# Designing a nanobody against a UspA domain protein: changes at the interface

The target is a UspA domain protein from Halorhodospira.

Target sequence: MSSIVVGMDGSTGAQRALNWAVNEAALRRCPVRAIYVIDRRYLDSDLGVLVAPAASELEAEARAILDRAVGAIGEVPEGVDLRKEVVHAERHGIVGTLLDQAGQDAELFVVGSRGHGGFAGLLLGSVSHQVLQHASCPVVVVPHGREG

Starting nanobody: QVQLQESGGGLVQAGGSLRLSCAASGGTFNILVMGWFRQAPGKEREFVAASFTYLPKTYYADSVRGRFTISRDNAKNTVYLEMNSLKPEDTAVYYCAALALVFGDDGSDTWKVFWGQGTQVTVSS

Computed backbone of the complex, before any changes:
């Protein structure tokens, strides 16, 4: 069964995307996969290795982010199969890993919008923007709302 | 691309103080850590201090602990290094560094360290 895939990073944009995806899943009668990607590649840098947490701390933080996001959903429609998943990005990067999880067969890939344009006017490098450019399945962008 | 601009270097007598600043621009929302490295003539670049962008965690090399203080102003994307009790051994070019996530045209992403051009600190005896 095709699933709705949502990339989670702890942001309010990701939370809005998750809330939307849960309601849409009830209509489509498909599962929701809330996916957090752990990225350890920064440890290969002069600066990152100096500040690295233990591997167990990274997994605990990922789980906490997913738990908070699911807990913050208002009313969840009955029967919605909401799955929390932690995956590791080794050589694929964060976006590549999310795209691999969705593949060509996901029902939808749901993302928050970029942040609003108030900061610098252009948000290059946004994970959501990269998903929109490279996904092989339908993508839904959930807007942030007015000046929020 | 992240760009870093240092300021505040100069000549000071031993025992004196300087404050370095490093302002970041260009894609700054992807910066995880900012910090300082230094390089004296004929020596390898060495770590001085670092600060997380979103956590109150700081790190110092043993050689500067207790004398240097790193701080940040996230509204300005700026990190500061207060240098006190300066010694001739502190003479070096000080480089600002930032660790940031960078996206490629093909959807790839990678962590990269960006460097400033450096600011000279000279401590005379």
């Amino acid at each position: 069964m095709s699933s709705i895939v949502v990339g989670m990073d702890g942001s309010t944009g990701a939370q809005r995307a998750l809330n939307w995806a849960v309601n849409e899943a009830a209509l489509r009668r498909c599962p929701v996969r809330a996916i957090y990607v752990i990225d350890r590649r920064y440890l290969d840098s002069d600066l990152g290795v100096l500040v690295a947490p233990a591997a167990s701390e990274l997994e605990a933080e990922a789980r906490a982010i997913l738990d908070r996001a699911v807990g913050a959903i208002g009313e969840v429609p009955e029967g919605v199969d909401l799955r929390k998943e932690v995956v590791h990005a080794e050589r694929h990067g964060i976006v590549g890993t999310l795209l691999d999880q969705a593949g060509q067969d996901a029902e939808l890939f749901v993302v928050g919008s970029r942040g609003h344009g108030g900061f610098a006017g252009l948000l290059l490098g946004s994970v959501s923007h990269q998903v929109l450019q490279h996904a092989s399945c339908p993508v839904v962008v959930v807007p942030h709302g007015r000046e929020g | 691309q992240v760009q870093l601009q240092e300021s505040g270097g100069g000549l000071v007598q031993a025992g004196g103080s300087l404050r370095l600043s490093c302002a970041a621009s260009g894609g700054t929302f992807n910066i995880l850590v900012m910090g300082w490295f230094r390089q004296a003539p004929g020596k390898e670049r060495e770590f001085v201090a670092a600060s997380f962008t979103y956590l109150p965690k700081t790190y110092y090399a043993d050689s500067v602990r207790g004398r240097f203080t790193i701080s940040r102003d996230n509204a300005k994307n700026t990190v500061y290094l207060e240098m006190n009790s300066l010694k001739p051994e502190d003479t070096a070019v000080y480089y600002c560094a930032a660790l940031a996530l960078v996206f490629g045209d093909d959807g790839s992403d990678t962590w990269k360290v960006f460097w400033g051009q450096g600011t000279q600190v000279t401590v005379s005896s």

Nothing here was measured in a laboratory: the structures, and every effect on binding, are a model's predictions.

## L to I at position 32 and L to W at position 99

Residues are numbered sequentially along each chain as shown. The first variant changed two of the binder's leucines. L32, in CDR1, made only slight contact with the target's Y42. L99, in CDR3, rested against the target's Y42 and L47. The substitutions were L to I at position 32, a change of shape with little change in character, and L to W at position 99, a large gain in size and aromatic surface.

The predicted effect was negative, so the starting design remained the best design so far. The model gave no reliable placement for either new side chain, so new contacts cannot be described. One possible reason is that tryptophan was too bulky for the space leucine had filled, but the two substitutions were not tested apart.

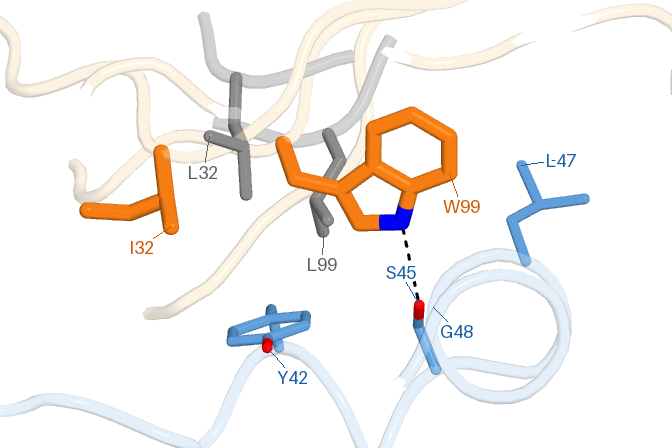
Close-up of L to W at position 99 and L to I at position 32, with the old side chains gray, the new ones orange and the target's Y42, S45, L47 and G48 blue. Throughout, dashed lines are the polar contacts of just the one model drawn; the text counts only contacts that most of the models share.

## L to H at position 32 and V to D at position 113

Position 32 was changed again, this time from L to H, replacing an aliphatic side chain with a polar aromatic one. The partner substitution was V to D at position 113, late in CDR3, where V113 made slight contact with the target's S45 and L47.

This variant scored above the starting design and became the best design so far. H32 now lay against the target's F119. The D113 side chain formed hydrogen bonds to S45 and to the backbone of D46, although it also sat close to D46's like charge. Elsewhere, the binder's F103 lost its contact with S126. A likely reason for the gain is that a polar side chain suits the polar surface around S45 better than valine does, though H32 may have contributed too.

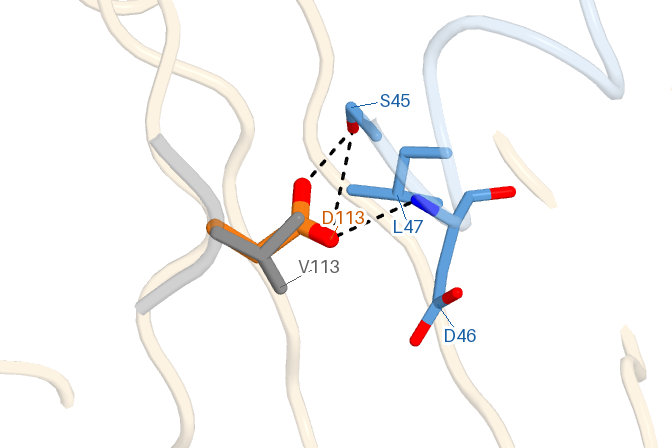
Close-up of V to D at position 113, with the target's S45, D46 and L47.

## D to W at position 109 and W to D at position 111

This variant in effect swapped two CDR3 residues. D109 formed a salt bridge with the target's R41, and its side chain made hydrogen bonds to the backbone of I94 and V95. Its own backbone bonded to R41 and H92. W111 formed a hydrogen bond to D39 and lay against R41 and Y42. The substitutions were D to W at position 109 and W to D at position 111.

Predicted affinity decreased by a large margin, and the variant was set aside. Neither new side chain could be placed with confidence. The likely reason is a mismatch of charge: the swap took the acid away from position 109, beside R41, and put one at position 111, near the target's own acidic D39. Which half did more harm is unknown.

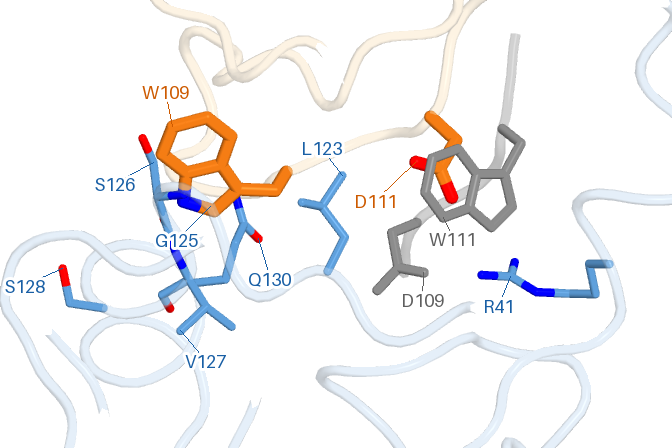
Close-up of D to W at position 109 and W to D at position 111, the variant laid onto the earlier design's pose, with the target's R41, L123, G125, S126, V127, S128 and Q130.

## F to Y at position 29 and F to R at position 103

Two phenylalanines were changed here. F29, in CDR1, lay against the target's R114. F103, in CDR3, lay against V95 and Q130. F to Y at position 29 added a hydroxyl to the ring, while F to R at position 103 replaced the ring with a long, positively charged chain.

The variant scored below the best design so far, which was kept. The new side chains had no dependable position in the model. Arginine's charge may have been poorly suited to a site beside hydrophobic V95, but the contribution of Y29 cannot be separated from it.

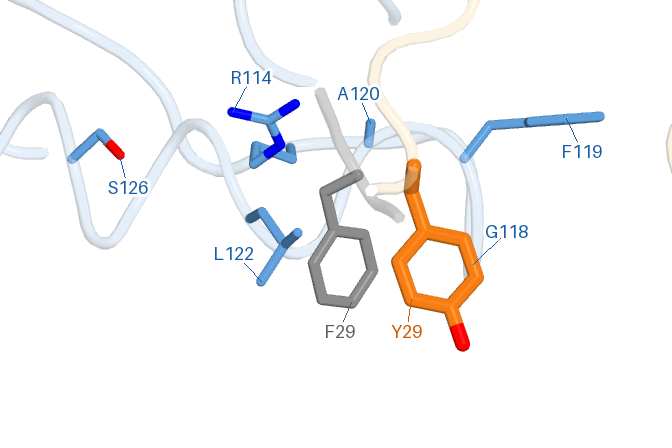
Close-up of F to Y at position 29, with the target's R114, G118, F119, A120, L122 and S126.

## L to P at position 101 and F to L at position 103

Position 103 was tested again, now with F to L, which kept a hydrophobic side chain but removed the ring. Alongside it came L to P at position 101. L101 had only a slight contact with the target's I94, while F103 still lay against V95 and Q130.

This variant was expected to reduce affinity greatly, and it was not carried forward. Neither new residue was confidently placed. Proline restricts the backbone, so it may have disturbed the shape of CDR3, but this result alone cannot divide the blame between the two positions.

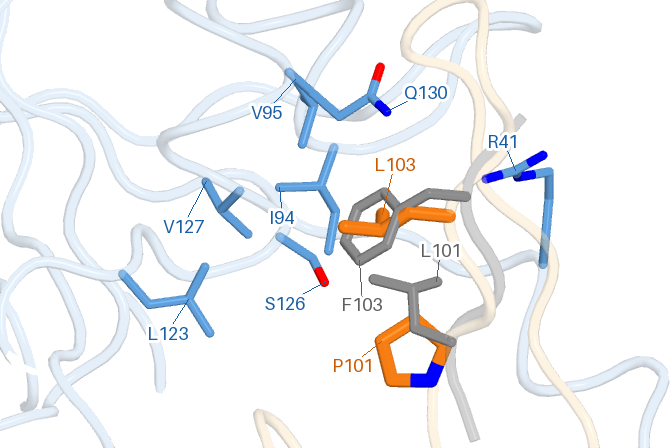
Close-up of F to L at position 103 and L to P at position 101, with the target's R41, I94, V95, L123, S126, V127 and Q130.

## F to L at position 52 and L to V at position 99

Both substitutions stayed within hydrophobic chemistry. F52, in CDR2, lay against the target's V51 and F119, and L99 against L47. The variant carried F to L at position 52 and L to V at position 99, making both side chains smaller.

The predicted effect was close to neutral, and the best design so far stayed in place. L52 kept V51 and exchanged F119 for P53, while V99 kept L47. The binder also shifted on the target. K57 gained a salt bridge with the target's E57, but Y54 lost H116, S108 lost H92, and D109 lost its backbone bond to H92. Keeping a hydrophobic side chain at each site probably helped to preserve the interaction.

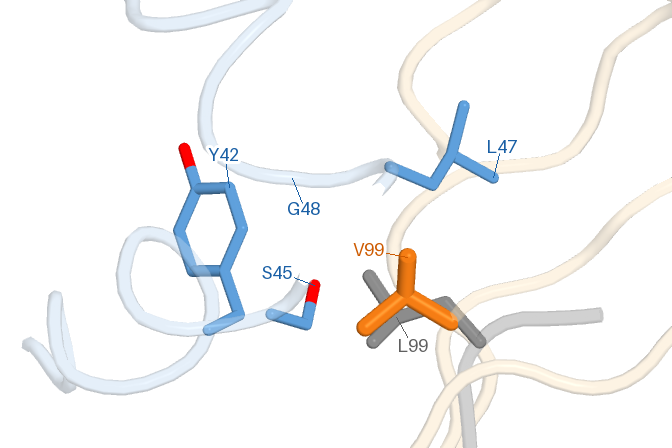
Close-up of L to V at position 99, with the target's Y42, S45, L47 and G48.

## Y to F at position 59 and F to L at position 103

Y59, in CDR2, lay against the target's V51, and F103 against V95 and Q130. This variant combined Y to F at position 59, which removed a hydroxyl, with a second test of F to L at position 103.

Its score was about level with that of the best design so far, which was retained. F59 still covered V51. L103 kept Q130, gave up V95 and touched S126, while the backbones of G104 and S108 each gained a hydrogen bond to Q130. Leucine at position 103 was thus tolerated in this pairing, probably because it remained hydrophobic. That makes proline at position 101 the stronger suspect in the earlier, much poorer variant.

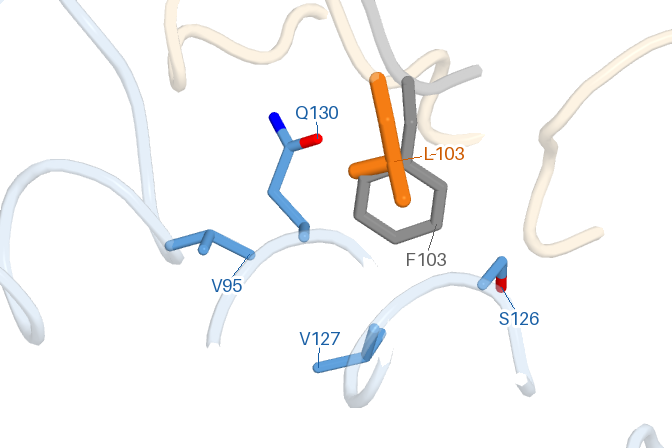
Close-up of F to L at position 103, with the target's V95, S126, V127 and Q130.

## Y to S at position 54 and D to N at position 113

Y54, in CDR2, lay against the target's H116. D113 held its hydrogen bonds to S45 and to the backbone of D46. The substitutions were Y to S at position 54, which removed a ring, and D to N at position 113, which removed a charge but kept a similar size.

The modelled interaction got weaker, and the variant was dropped. S54 made only slight contact with H116 and G117. N113 stayed near S45, D46 and L47 but lost the hydrogen bonds. The binder shifted, and S108 and D109 both lost contacts with H92. The lost bonds at position 113 offer a plausible reason, with the loss of tyrosine's larger surface as a possible second cause.

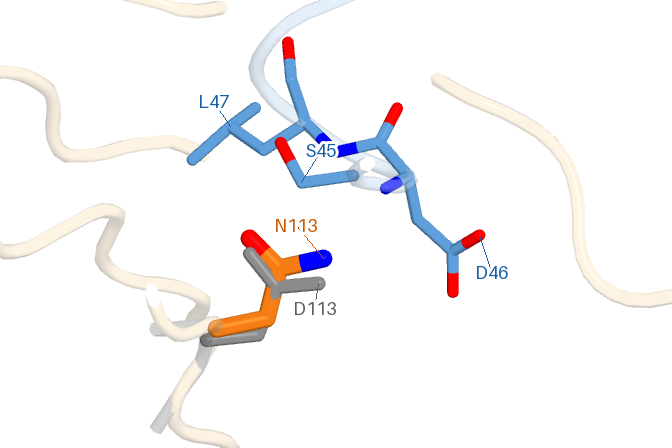
Close-up of D to N at position 113, with the target's S45, D46 and L47.

## N to S at position 30 and F to P at position 52

N30, in CDR1, made slight contact with the target's S126. F52 lay against V51 and F119. This variant carried N to S at position 30, a smaller polar residue, and F to P at position 52, which replaced a large ring with a compact, rigid residue.

Predicted affinity increased by a large margin, and this variant became the best design so far. S30 had no lasting contact with the target, and P52 kept V51 but not F119. The binder shifted: the backbone of F29 gained a hydrogen bond to S126, L99 reached Y42 and S45, and the salt bridge between D109 and R41 was lost. These mixed changes do not fully explain so large a gain, and the two substitutions were never separated. Proline's rigidity may have helped to hold CDR2 in shape.

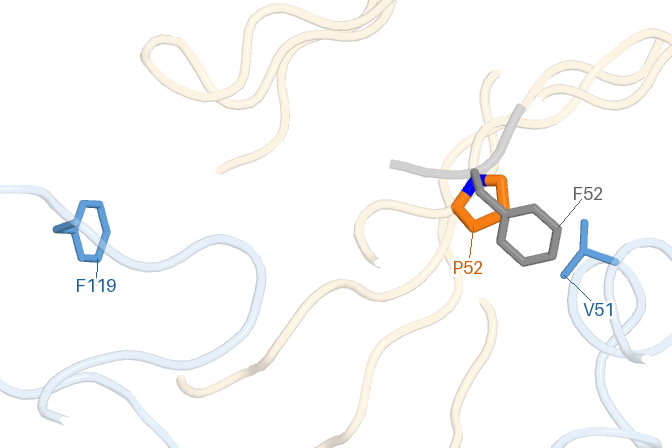
Close-up of F to P at position 52, with the target's V51 and F119.

## D to N at position 106 and D to N at position 109

Two acids in CDR3 were neutralized. D106 made slight contact with the target's H134. D109 was far more engaged: its side chain formed hydrogen bonds to the backbone of I94, V95 and G96, and its own backbone bonded to R41 and H92. Both positions were changed from D to N.

The variant scored below the best design so far and was not adopted. N106 kept its slight contact. N109 kept both bonds made by its backbone, but its side chain now bonded only to the backbone of I94. Contacts were also lost at R45, G104 and D105. Asparagine is close to aspartate in size, so the loss of charge at position 109 is a likely contributor.

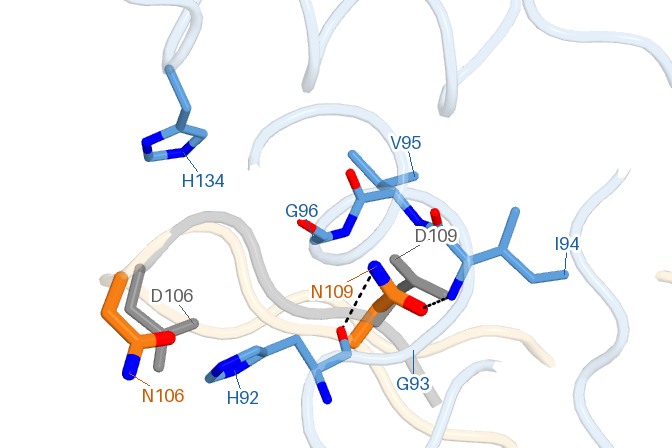
Close-up of D to N at positions 109 and 106, with the target's H92, G93, I94, V95, G96 and H134.

## P to G at position 52 and D to N at position 109

D to N at position 109 was tried again, this time with P to G at position 52. P52 lay against the target's V51, and D109 had the same network as before.

The predicted effect was strongly negative, leaving the best design so far unchanged. G52 had no steady contact with the target. N109 kept its backbone bond to R41, and its side chain bonded to the backbone of H92 and I94, but V95 and G96 were lost. F37 and R45 both lost contacts with D46, and A97 lost L47. Glycine offers no side chain to cover V51 and is flexible, so it may have added to the harm, but no variant tested it alone.

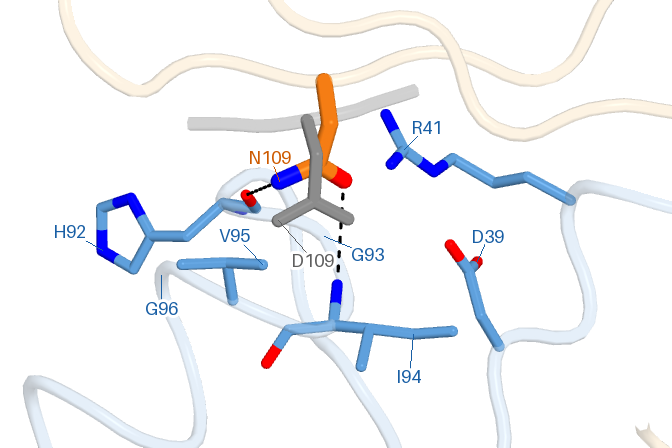
Close-up of D to N at position 109, with the target's D39, R41, H92, G93, I94, V95 and G96.

## G to L at position 107 and W to Y at position 111

G107, in CDR3, made slight contact with several target residues, including G96, Q130 and H134. W111 formed a hydrogen bond to D39 and lay against D39, R41, Y42 and I94. The substitutions were G to L at position 107 and W to Y at position 111.

The variant was expected to reduce affinity greatly, so it went no further. L107 gained contact with the target's V95, L99 and H134. Y111 kept the bond to D39 but lost I94. The binder shifted, costing F29's backbone bond to S126 and the salt bridge between R45 and D46. Tyrosine's smaller aromatic surface may explain part of the drop, but the added bulk at position 107 is an equally open possibility.

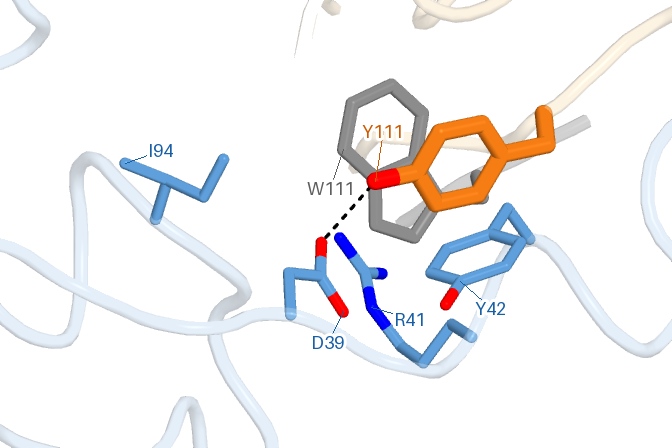
Close-up of W to Y at position 111, with the target's D39, R41, Y42 and I94.

## F to L at position 29 and Y to T at position 54

The backbone of F29 formed a hydrogen bond to the target's S126, and Y54 formed one to Y42. The substitutions were F to L at position 29 and Y to T at position 54.

No clear change in affinity was predicted, and the best design so far was kept. L29 preserved the bond to S126, as its backbone could still make it. T54 had no steady contact with the target, and R45 lost its salt bridge with D46. The model apparently placed little weight on the ring at position 29 or on the bond from Y54.

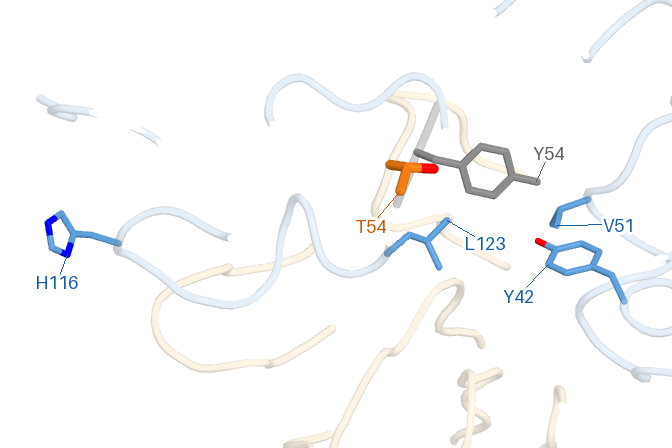
Close-up of Y to T at position 54, with the target's Y42, V51, H116 and L123.

## F to D at position 29 and L to G at position 55

F29 still offered its backbone bond to the target's S126, while L55, in CDR2, had no steady contact. This variant changed F to D at position 29 and L to G at position 55.

It scored above the best design so far and took its place. The D29 side chain formed hydrogen bonds to S126, including its backbone, while the residue's own backbone bonded to R114. It also lay against R114, G125 and S126. G55 remained free of the target. An acid suits a site beside positively charged R114 and polar S126, which probably explains much of the gain, although an indirect effect of G55 cannot be excluded.

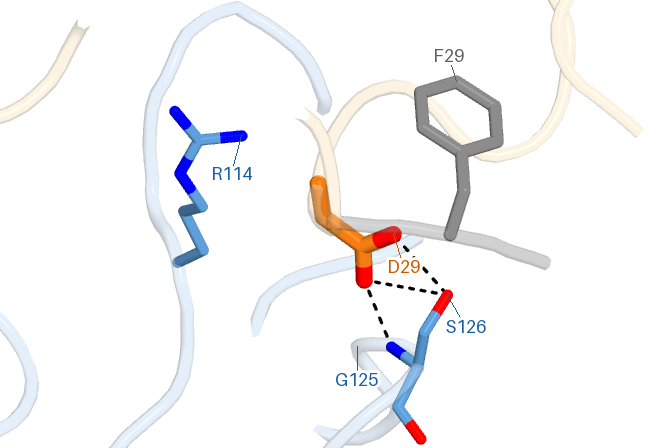
Close-up of F to D at position 29, the old binder laid onto the new pose, with the target's R114, G125 and S126.

## L to I at position 101 and G to R at position 107

L101 made slight contact with the target's V95, and G107 with H92, G96, L99, Q130 and H134. The substitutions were L to I at position 101 and G to R at position 107, the second adding a long, positively charged side chain.

The predicted effect was roughly neutral, so the best design so far was not replaced. I101 made slight contact with I94. R107 formed a salt bridge with the target's D100 and a hydrogen bond to the backbone of G96, and D109 regained its salt bridge with R41. Meanwhile, D29 lost its contacts with G125 and S126, including the bond to S126's backbone. The gains and losses may have roughly cancelled.

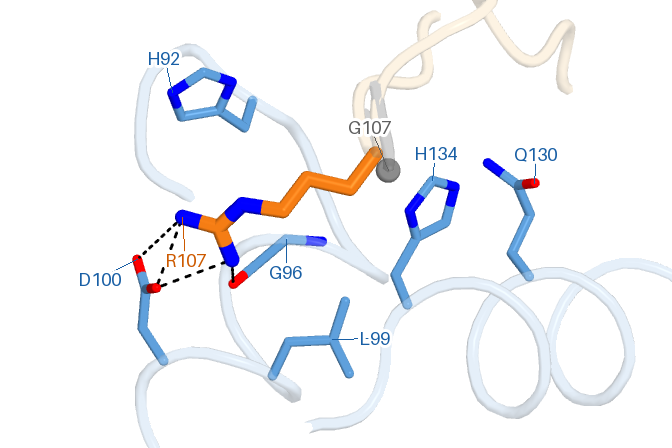
Close-up of G to R at position 107, with the target's H92, G96, L99, D100, Q130 and H134.

## The overall best design

The overall best was the variant with D29 and G55, which also carried H32, D113, S30 and P52 from earlier steps. It was predicted to bind far better than the starting design.

Final nanobody: QVQLQESGGGLVQAGGSLRLSCAASGGTDSIHVMGWFRQAPGKEREFVAASPTYGPKTYYADSVRGRFTISRDNAKNTVYLEMNSLKPEDTAVYYCAALALVFGDDGSDTWKDFWGQGTQVTVSS

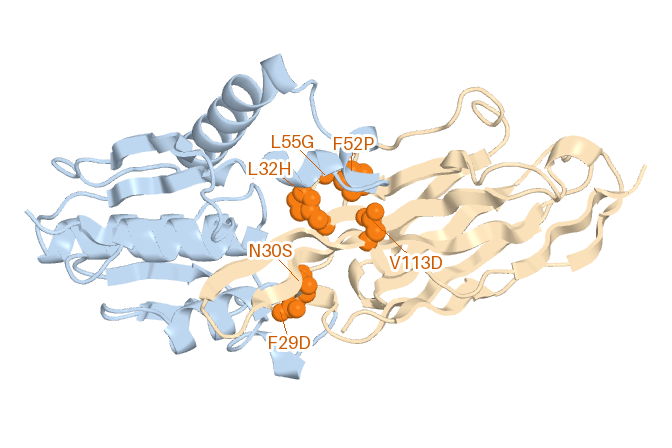
The whole final complex, with the target pale blue, the binder pale orange and the side chains that differ from the start shown as orange spheres.

## What this target wants from a binder

The predictions favor a hydrophobic center edged with well-placed acids. Around the target's L47, L50 and V51, the binder's V33, F37, F47 and L99 supply the greasy contacts. Position 99 tolerated valine, but tryptophan appeared in a poorer variant, so a modest aliphatic side chain looks safest. Position 103 also favors a hydrophobic residue: leucine was tolerated in one pairing, while arginine appeared in a weaker one.

Acids matter where they can bond. D109 reaches the backbone of I94, V95 and G96, and all three variants that replaced it scored lower, though always with a second change. D113 serves S45 and the backbone of D46, and D29 suits R114 and S126. At position 111, tryptophan is the best-supported choice, since aspartate and tyrosine both appeared in much poorer variants, again in company.

The loops need care as well. Proline is favored at position 52, while glycine there and proline at position 101 are both suspects in large losses. Position 54 seems more forgiving, as threonine was tolerated in one pairing. Position 107 accepted arginine without a net gain, so a new contact is worth having only if it does not cost others.